# Fitting a nanobody to a fungal ribonuclease H

An aspartate on a helix marks this site on ribonuclease H from Mycena albidolilacea, where it shares the surface with other acidic side chains and a nearby arginine. The binder is a nanobody, and each mutant is built on the best design so far and compared with it. All structures and shifts in binding here come from computation, not experiment.

Target sequence, possibly one domain of the protein: MGNGAGGIWTATKFAPPAGSANPQDVFAVRRVAAVKSVPFQRFCLRRRHANSPECAPAGLRTMCVFADGACINNGSTTVAPQAGCGFVFNRAQGGTVGFPLEKEGPDGLGHAHTSNRAELRAVIGALEFRSWWGERWERIVIVTDSTYVAGGATEWIRIWAGRKWVKSSGSKVQNQDLWELLSAKIGGYAEGGCEISFWSVPRKYNQEADGAATAAAAREGLQSYQKQTGILV

Starting nanobody: QVQLQESGGGLVQPGGSLRLSCAASGSTFGIRAMGWYRQVPGKERELVATITRNGLTTFADSARGRFTISRGNAKNTVYLQMNNLKPEDTAVYYCWSFNRGYKDTDTWGQGTQVTVSS

Predicted structure:
């Protein structure tokens, strides 16, 4: 219902069971499939299916992905700011992805590197990495420590689009290009039968994605936007 | 507030080795990464090596294979082992730390001179 209204798709907020704060109490690593000796592990919702070897078909079949961004040398006059993105979708080799933020957005224009831009780009990277609905997931929970990304994706983007991307202060909403792309991805997932939800957590529960993003920020990024894709994971 | 103290710089002959140390003090709980940059007069500071809180390392191309970076037992100290030093490694080496607070922030040491000369 909140998705697709007014031509802008929004995500939902994930309400963890019984007020749980730690994603590891809600999601567990499970093997869900294997393809040619490549094990598929995912963070599967556990509270409804604690004794199941896989996520049960009752209720929404749900996995989570941890996402984070980092911007090193932010505000420095001696070294240019550099941002990086990270996401984690399992505990196996290849289940942690880090990539530098590109200089140009999907609109072909240059955009300054900031923590907020990297955090948003990390989520888009995770959603582009695979068409997760093809693995029969009905909900992807994005775990993030960014209130900017979680608040924007679930609430503020509709307000921003309705005001033609101008904030109440009169200033332009930053990262419009990525926000429009994220909305389009959420819509594509919804058409594939997969809901996108956000869970904003304290940073201490997002350390692996944080490490991947921070390490990626130290690497030189590409000029142009490119998808991050995983074939054998 | 984080303070960074470097040590271990000096004069060394080509092919020699040095080990730089950096100790962080103050509000160190928020540190997510530490590392080293270097600067030659008239040029911008450039990254040499970084190590994240969970042990991921990144190296500049010029350092890869010759330098290693590690953390001390207390996790508030970082070491740069520099082997097979070349004259082009001559620079001021700055310890760097990356913190996540209100905004991502960076803290720099005062720098230590490394000179590679015969």
């Amino acid at each position: 219902m909140g998705n697709g209204a007014g031509g802008i798709w929004t995500a939902t907020k994930f309400a963890p069971p019984a007020g749980s704060a730690n994603p590891q109490d809600v999601f567990a690593v499970r093997r869900v499939a294997a393809v040619k000796s490549v094990p598929f592990q995912r963070f599967c919702l556990r509270r409804r299916h604690a004794n199941s070897p896989e996520c049960a078909p009752a209720g929404l079949r749900t996995m989570c992905v941890f996402a984070d961004g980092a911007c090193i040398n932010n505000g420095s006059t001696t070294v240019a700011p550099q941002a990086g993105c990270g996401f984690v979708f399992n505990r196996a080799q290849g289940g942690t992805v880090g990539f530098p933020l590109e200089k140009e957005g999907p609109d072909g224009l240059g955009h300054a590197h900031t923590s907020n831009r990297a955090e948003l780009r990390a989520v888009i990277g995770a959603l582009e990495f695979r068409s997760w609905w093809g693995e029969r997931w009905e909900r992807i929970v994005i775990v993030t420590d960014s209130t900017y990304v979680a608040g924007g994706a679930t609430e503020w983007i509709r307000i921003w689009a309705g005001r033609k991307w101008v904030k109440s202060s009169g200033s332009k909403v930053q990262n419009q290009d990525l926000w429009e792309l994220l909305s389009a991805k959420i819509g594509g997932y919804a058409e594939g039968g997969c809901e996108i939800s956000f869970w904003s957590v304290p940073r201490k529960y997002n350390q692996e994605a944080d490490g991947a993003a921070t390490a990626a920020a130290a690497r030189e990024g590409l000029q142009s936007y490119q998808k991050q894709t995983g074939i054998l994971v | 507030q984080v303070q960074l103290q470097e040590s271990g710089g000096g004069l060394v002959q080509p092919g020699g080795s040095l080990r730089l140390s950096c100790a962080a003090s103050g509000s160190t709980f928020g540190i997510r990464a530490m590392g080293w940059y270097r600067q030659v007069p008239g040029k911008e500071r450039e990254l040499v090596a970084t190590i994240t809180r969970n042990g991921l390392t990144t190296f500049a191309d010029s350092a890869r294979g010759r330098f290693t970076i590690s953390r001390g037992n207390a996790k508030n100290t970082v070491y740069l082992q520099m082997n097979n030093l070349k004259p082009e490694d001559t620079a001021v080496y700055y310890c760097w730390s990356f913190n996540r607070g209100y905004k991502d922030t960076d803290t720099w040491g005062q720098g230590t001179q490394v000179t590679v000369s015969s």

Residues are numbered sequentially along each chain, not by an antibody scheme. In the starting model, the nanobody's CDR3 loop meets the target's acidic residues and the strand around Ile72. CDR2 rests on the helix bearing Ala215, and the framework covers target Val79.

## 1. Position 32

Problem: What happens when CDR1 changes arginine 32 to serine?

Solution: The mutant ranks far higher and becomes the best design so far. Arg32 forms a salt bridge with target Asp210, whereas serine only grazes Asp210 and Thr214. Elsewhere, binder Arg100 and Asp106 gain contacts with target Ala70 and Ile72, respectively, while binder Tyr37 loses its hydrogen bond to Asn73. Arg100 also pairs with Asp210, so removing a second arginine may relieve crowding.

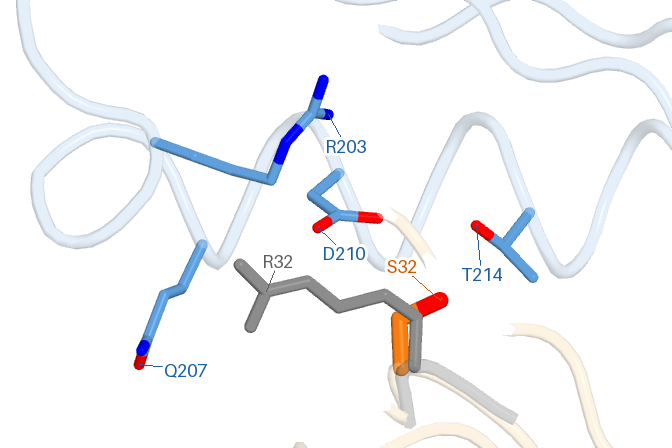
Arginine 32 (gray) to serine (orange), with target Arg203, Gln207, Asp210 and Thr214 in blue. Each close-up shows one of several predicted models, with close polar atoms joined by dashes; the text counts only contacts that most of the models share.

## 2. Position 103

Problem: How does changing lysine 103 to serine in CDR3 fare?

Solution: The ranking hardly moves, and lysine stays. It has no lasting contact with the target, and serine merely brushes target Asn74, so little appears to be at stake.

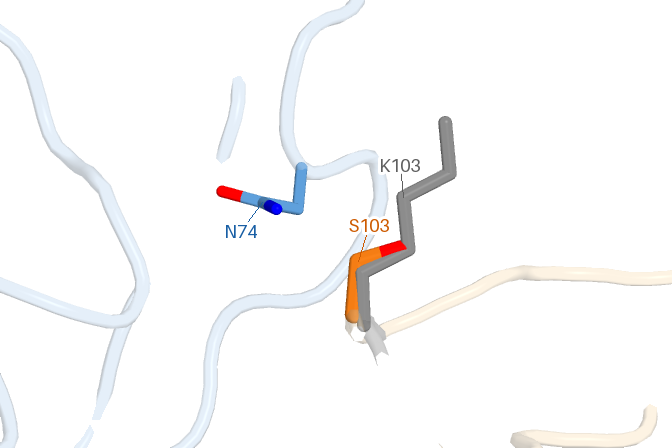
Lysine 103 to serine, beside target Asn74.

## 3. Position 100

Problem: What follows from changing arginine 100 to tyrosine in CDR3?

Solution: This is predicted to destabilize the complex greatly and is dropped. Arg100 makes salt bridges with target Asp68, Glu119 and Asp210 and hydrogen bonds to the Gly69 backbone. The mutant cannot be placed reliably, plausibly because a neutral ring cannot balance that cluster of negative charge.

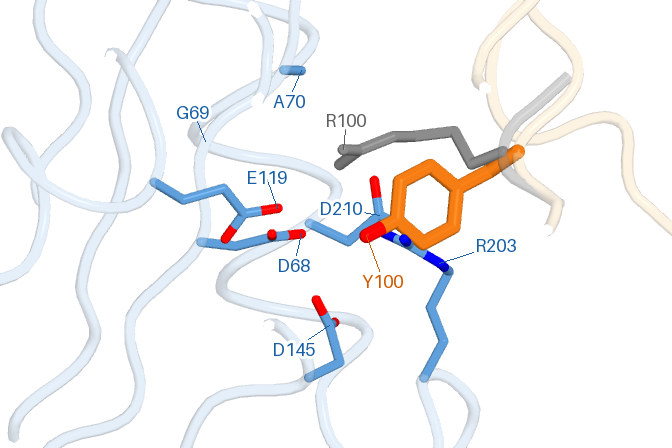
Arginine 100 to tyrosine, overlaid on the earlier pose near target Asp68, Glu119 and Asp210.

## 4. Positions 54 and 58

Problem: What if CDR2 changes asparagine 54 to serine and threonine 58 to asparagine?

Solution: The pair ranks far lower and is discarded. Asn54 only skims the target, while Thr58 hydrogen bonds to the backbone of target Ala215 and leans on Ala218. Disturbing that fit could matter, but the mutant's position is uncertain and neither change is tested alone.

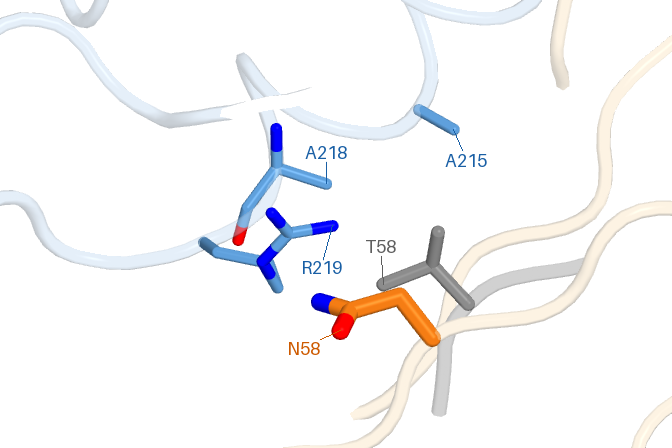
Threonine 58 to asparagine, with target Ala215, Ala218 and Arg219.

## 5. Position 102

Problem: What does changing tyrosine 102 to proline do in CDR3?

Solution: Predicted affinity is essentially unchanged, so the change is not adopted here. Neither residue keeps a contact with the target, and the loop seems to tolerate proline's restricted backbone.

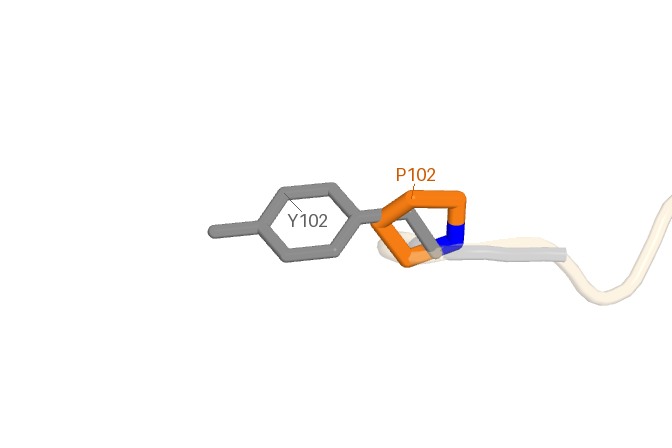
Tyrosine 102 to proline, with no target residue close enough to show.

## 6. Positions 102 and 106

Problem: How does tyrosine 102 to proline behave alongside aspartate 106 to asparagine?

Solution: Together they are expected to enhance affinity, and both enter the best design so far. Asn106 keeps the hydrogen bond to the backbone of target Asn73 but leaves Ile72. In the framework, Tyr37 regains its bond to Asn73 and joins Arg45 against target Val79. Binder Asp104 loses its bonds to target Cys71 and Ser115.

Since proline alone makes little difference, asparagine probably drives the gain, perhaps because a neutral amide suits this uncharged loop.

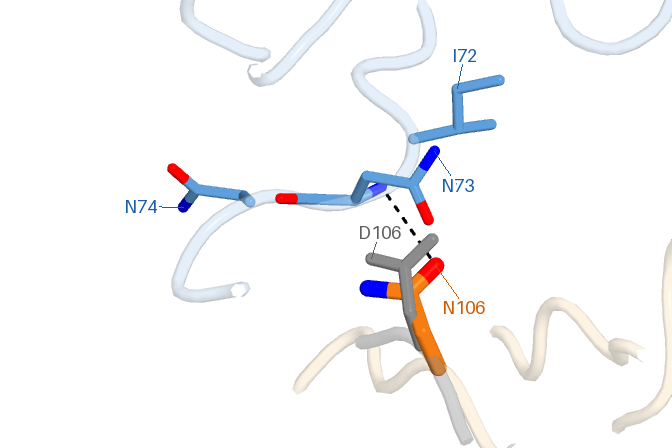
Aspartate 106 to asparagine, with target Ile72, Asn73 and Asn74.

## 7. Positions 52 and 58

Problem: Where do threonine 52 to histidine and threonine 58 to leucine leave the design?

Solution: It ranks far lower, so both threonines stay. Thr52 lies against target Thr214 and Ala215, where a histidine ring may not fit. Leucine also lacks the hydroxyl that Thr58 can offer the Ala215 backbone. With no dependable model of the mutant complex, either explanation is tentative.

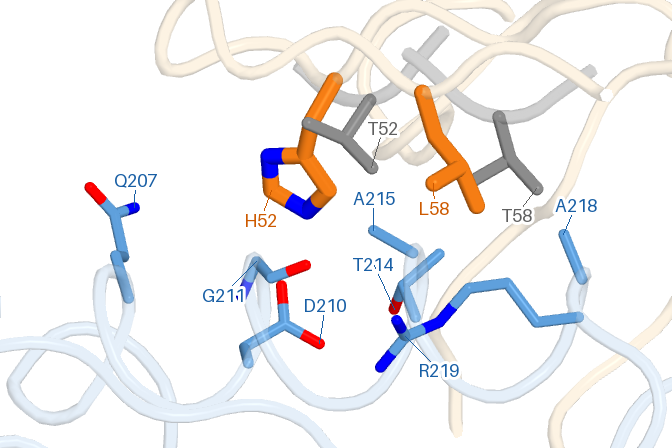
Threonine 52 to histidine and threonine 58 to leucine, near target Thr214, Ala215 and Ala218.

## 8. Positions 100 and 106

Problem: What comes of changing arginine 100 to histidine and asparagine 106 to serine?

Solution: Affinity is expected to fall sharply, and neither change is kept. His100 hydrogen bonds to target Asp68 and Gly69, but the salt bridges to Asp68 and Asp210 disappear. Ser106 still bonds to target Asn73, and binder Asp104 recovers its bonds to Cys71 and Ser115. Lost charge is the likelier cause, since histidine is mostly neutral.

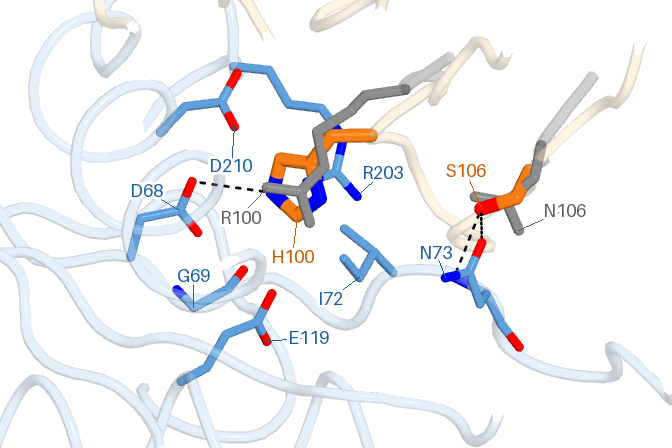
Arginine 100 to histidine and asparagine 106 to serine, with target Asp68, Asn73 and Asp210.

## 9. Positions 52 and 58

Problem: What about threonine 52 to serine with threonine 58 to tryptophan?

Solution: This mutant ranks about level and is not carried forward. The nanobody shifts, bringing Ser52 against target Gly211, while Trp58 rests on Arg219 without the bond to Ala215. Binder Ser32 and Ala33 settle onto the helix, but Tyr37 and Arg45 release target Val79. The gains and losses appear to cancel.

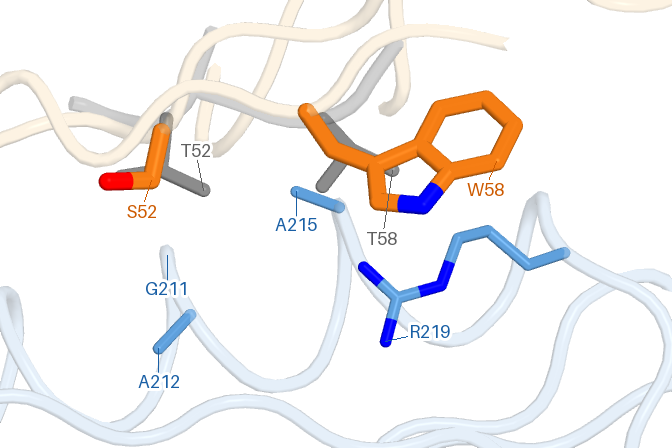
Threonine 52 to serine and threonine 58 to tryptophan, with the old binder overlaid on the new pose near target Gly211, Ala215 and Arg219.

## 10. Positions 32 and 100

Problem: How does the design respond to serine 32 to alanine plus arginine 100 to leucine?

Solution: A large destabilization is predicted, and the pair is set aside. Ser32 has only glancing contacts, whereas Arg100 pairs with target Asp68 and Asp210. No clear binding arrangement emerges. Placing a hydrocarbon among acids is the probable cost, though alanine may contribute.

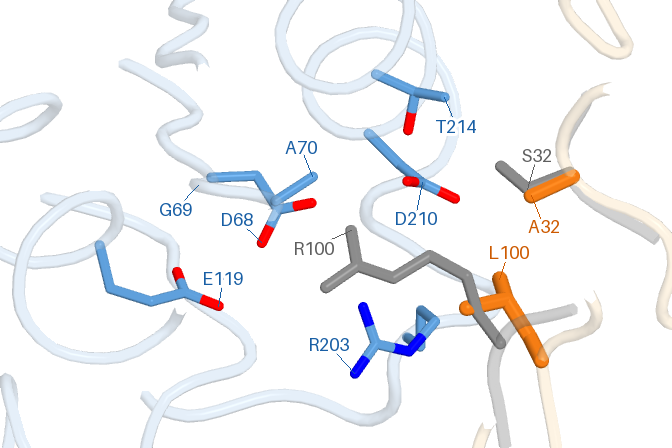
Serine 32 to alanine and arginine 100 to leucine, overlaid on the earlier pose near target Asp68, Asp210 and Thr214.

## 11. Positions 33 and 52

Problem: What is the effect of alanine 33 to lysine with threonine 52 to leucine?

Solution: The mutant ranks far lower and is dropped. Ala33 just reaches target Thr214, and Thr52 sits against Thr214 and Ala215. Longer side chains may crowd this helix, although the mutant's placement is too uncertain to show it.

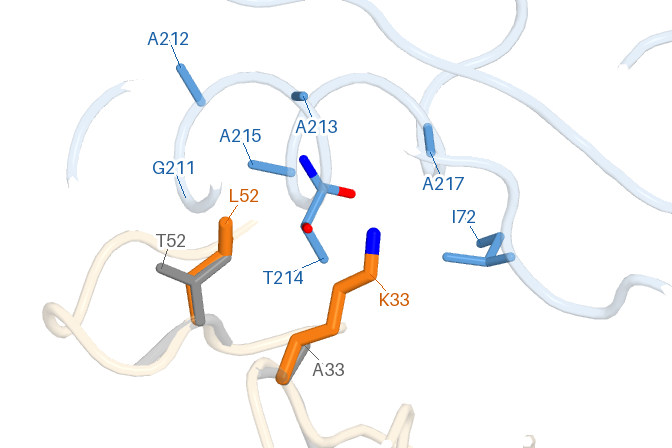
Alanine 33 to lysine and threonine 52 to leucine, overlaid on the earlier pose near target Ile72, Thr214 and Ala215.

## 12. Positions 32 and 50

Problem: How do serine 32 to leucine and threonine 50 to histidine fare together?

Solution: They are expected to reduce affinity greatly and are rejected. Ser32 lightly contacts target Asp210 and Thr214, as Thr50 does Ala218, and the mutant finds no convincing fit. Light contact may not mean spare room, but the contacts do not reveal which change is responsible.

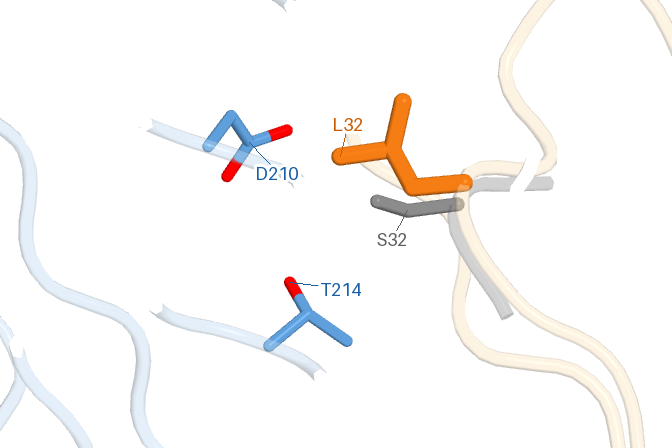
Serine 32 to leucine, beside target Asp210 and Thr214.

## 13. Positions 32 and 100

Problem: What if serine 32 to lysine accompanies arginine 100 to tyrosine?

Solution: The combination ranks lower and is not kept. Lys32 takes up a salt bridge with target Asp210 but sits near the like charge of Arg203. Tyr100 leans on Arg203 and loses arginine's links to Asp68, Gly69 and Asp210. Binder Asp104 also pairs with Arg203, yet the new bridges seem to compensate only partly.

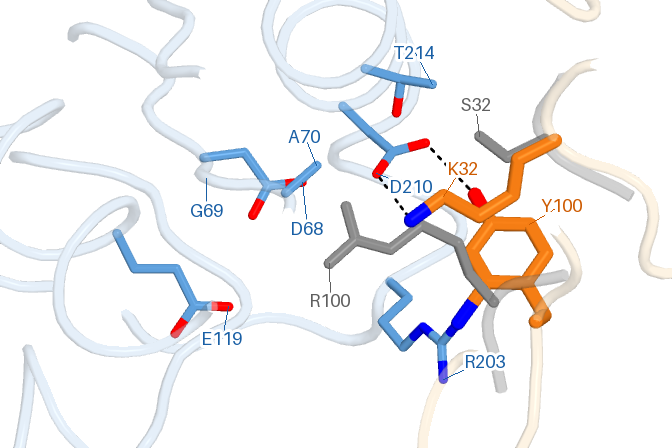
Serine 32 to lysine and arginine 100 to tyrosine, with target Asp68, Arg203 and Asp210.

## 14. Position 104

Problem: What results from changing aspartate 104 to leucine in CDR3?

Solution: The change is predicted to destabilize the complex, so aspartate stays. Asp104 grazes target Ser115 and Arg203, while leucine makes no lasting contact. Binder Arg100 gains a salt bridge to target Glu119, but both it and Phe98 leave Ala70, and binder Arg45 leaves Val79. Aspartate may help position the loop or weakly attract Arg203, though its faint contacts settle neither idea.

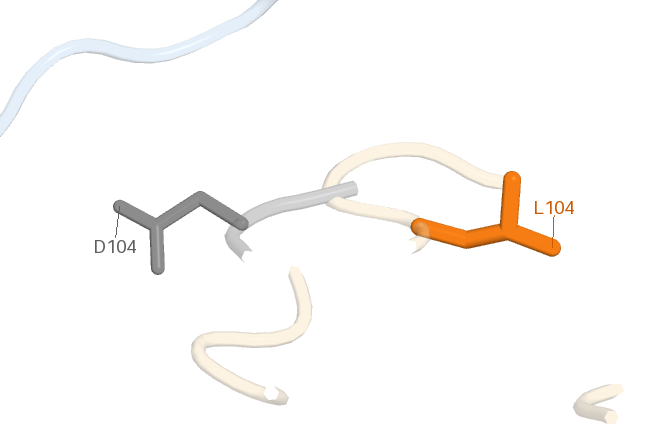
Aspartate 104 to leucine, with the old binder overlaid on the new pose and no target residue close enough to show.

## What this target wants

The best design overall is mutant 6, carrying arginine 32 to serine, tyrosine 102 to proline and aspartate 106 to asparagine. It ranks far higher than the start, and its interface is predicted with confidence.

Final nanobody: QVQLQESGGGLVQPGGSLRLSCAASGSTFGISAMGWYRQVPGKERELVATITRNGLTTFADSARGRFTISRGNAKNTVYLQMNNLKPEDTAVYYCWSFNRGPKDTNTWGQGTQVTVSS

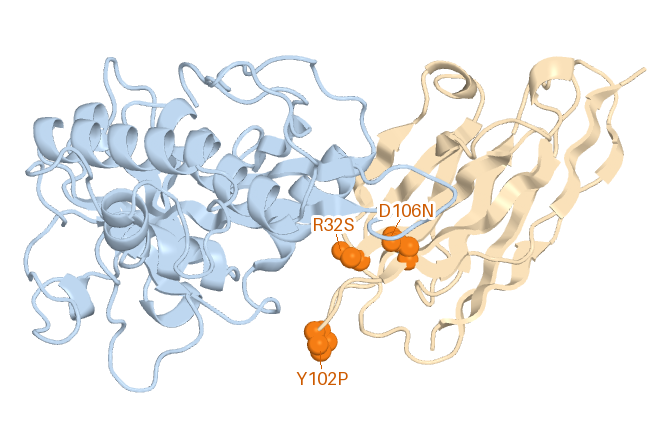
The final complex, with the target pale blue, the binder pale orange and the changed side chains as orange spheres.

The predictions favor arginine at binder position 100, reaching target Asp68 and Asp210. Every mutant that replaces it ranks lower, even with a lysine supplied at 32. They also prefer serine to arginine at 32, apparently favor neutral asparagine at 106 beside target Asn73, and keep aspartate over leucine at 104. Positions 102 and 103 tolerate the changes tried.

Against the target helix, the models favor compact binder residues such as Thr52 and Thr58. Added bulk at 32, 33, 50 or 52 looks risky, though most of that evidence comes from paired changes, and tryptophan at 58 is tolerated alongside serine at 52.

Untested binder residues supply much of the remaining modelled interface: aromatic Trp96 and Phe98 on target Ile72, Leu47 and Leu56 on the helix, and Tyr37, Arg45 and Trp108 around target Val79. The favored binder keeps this packing, leaves the helix uncrowded and puts a long, positive side chain into the acidic cluster.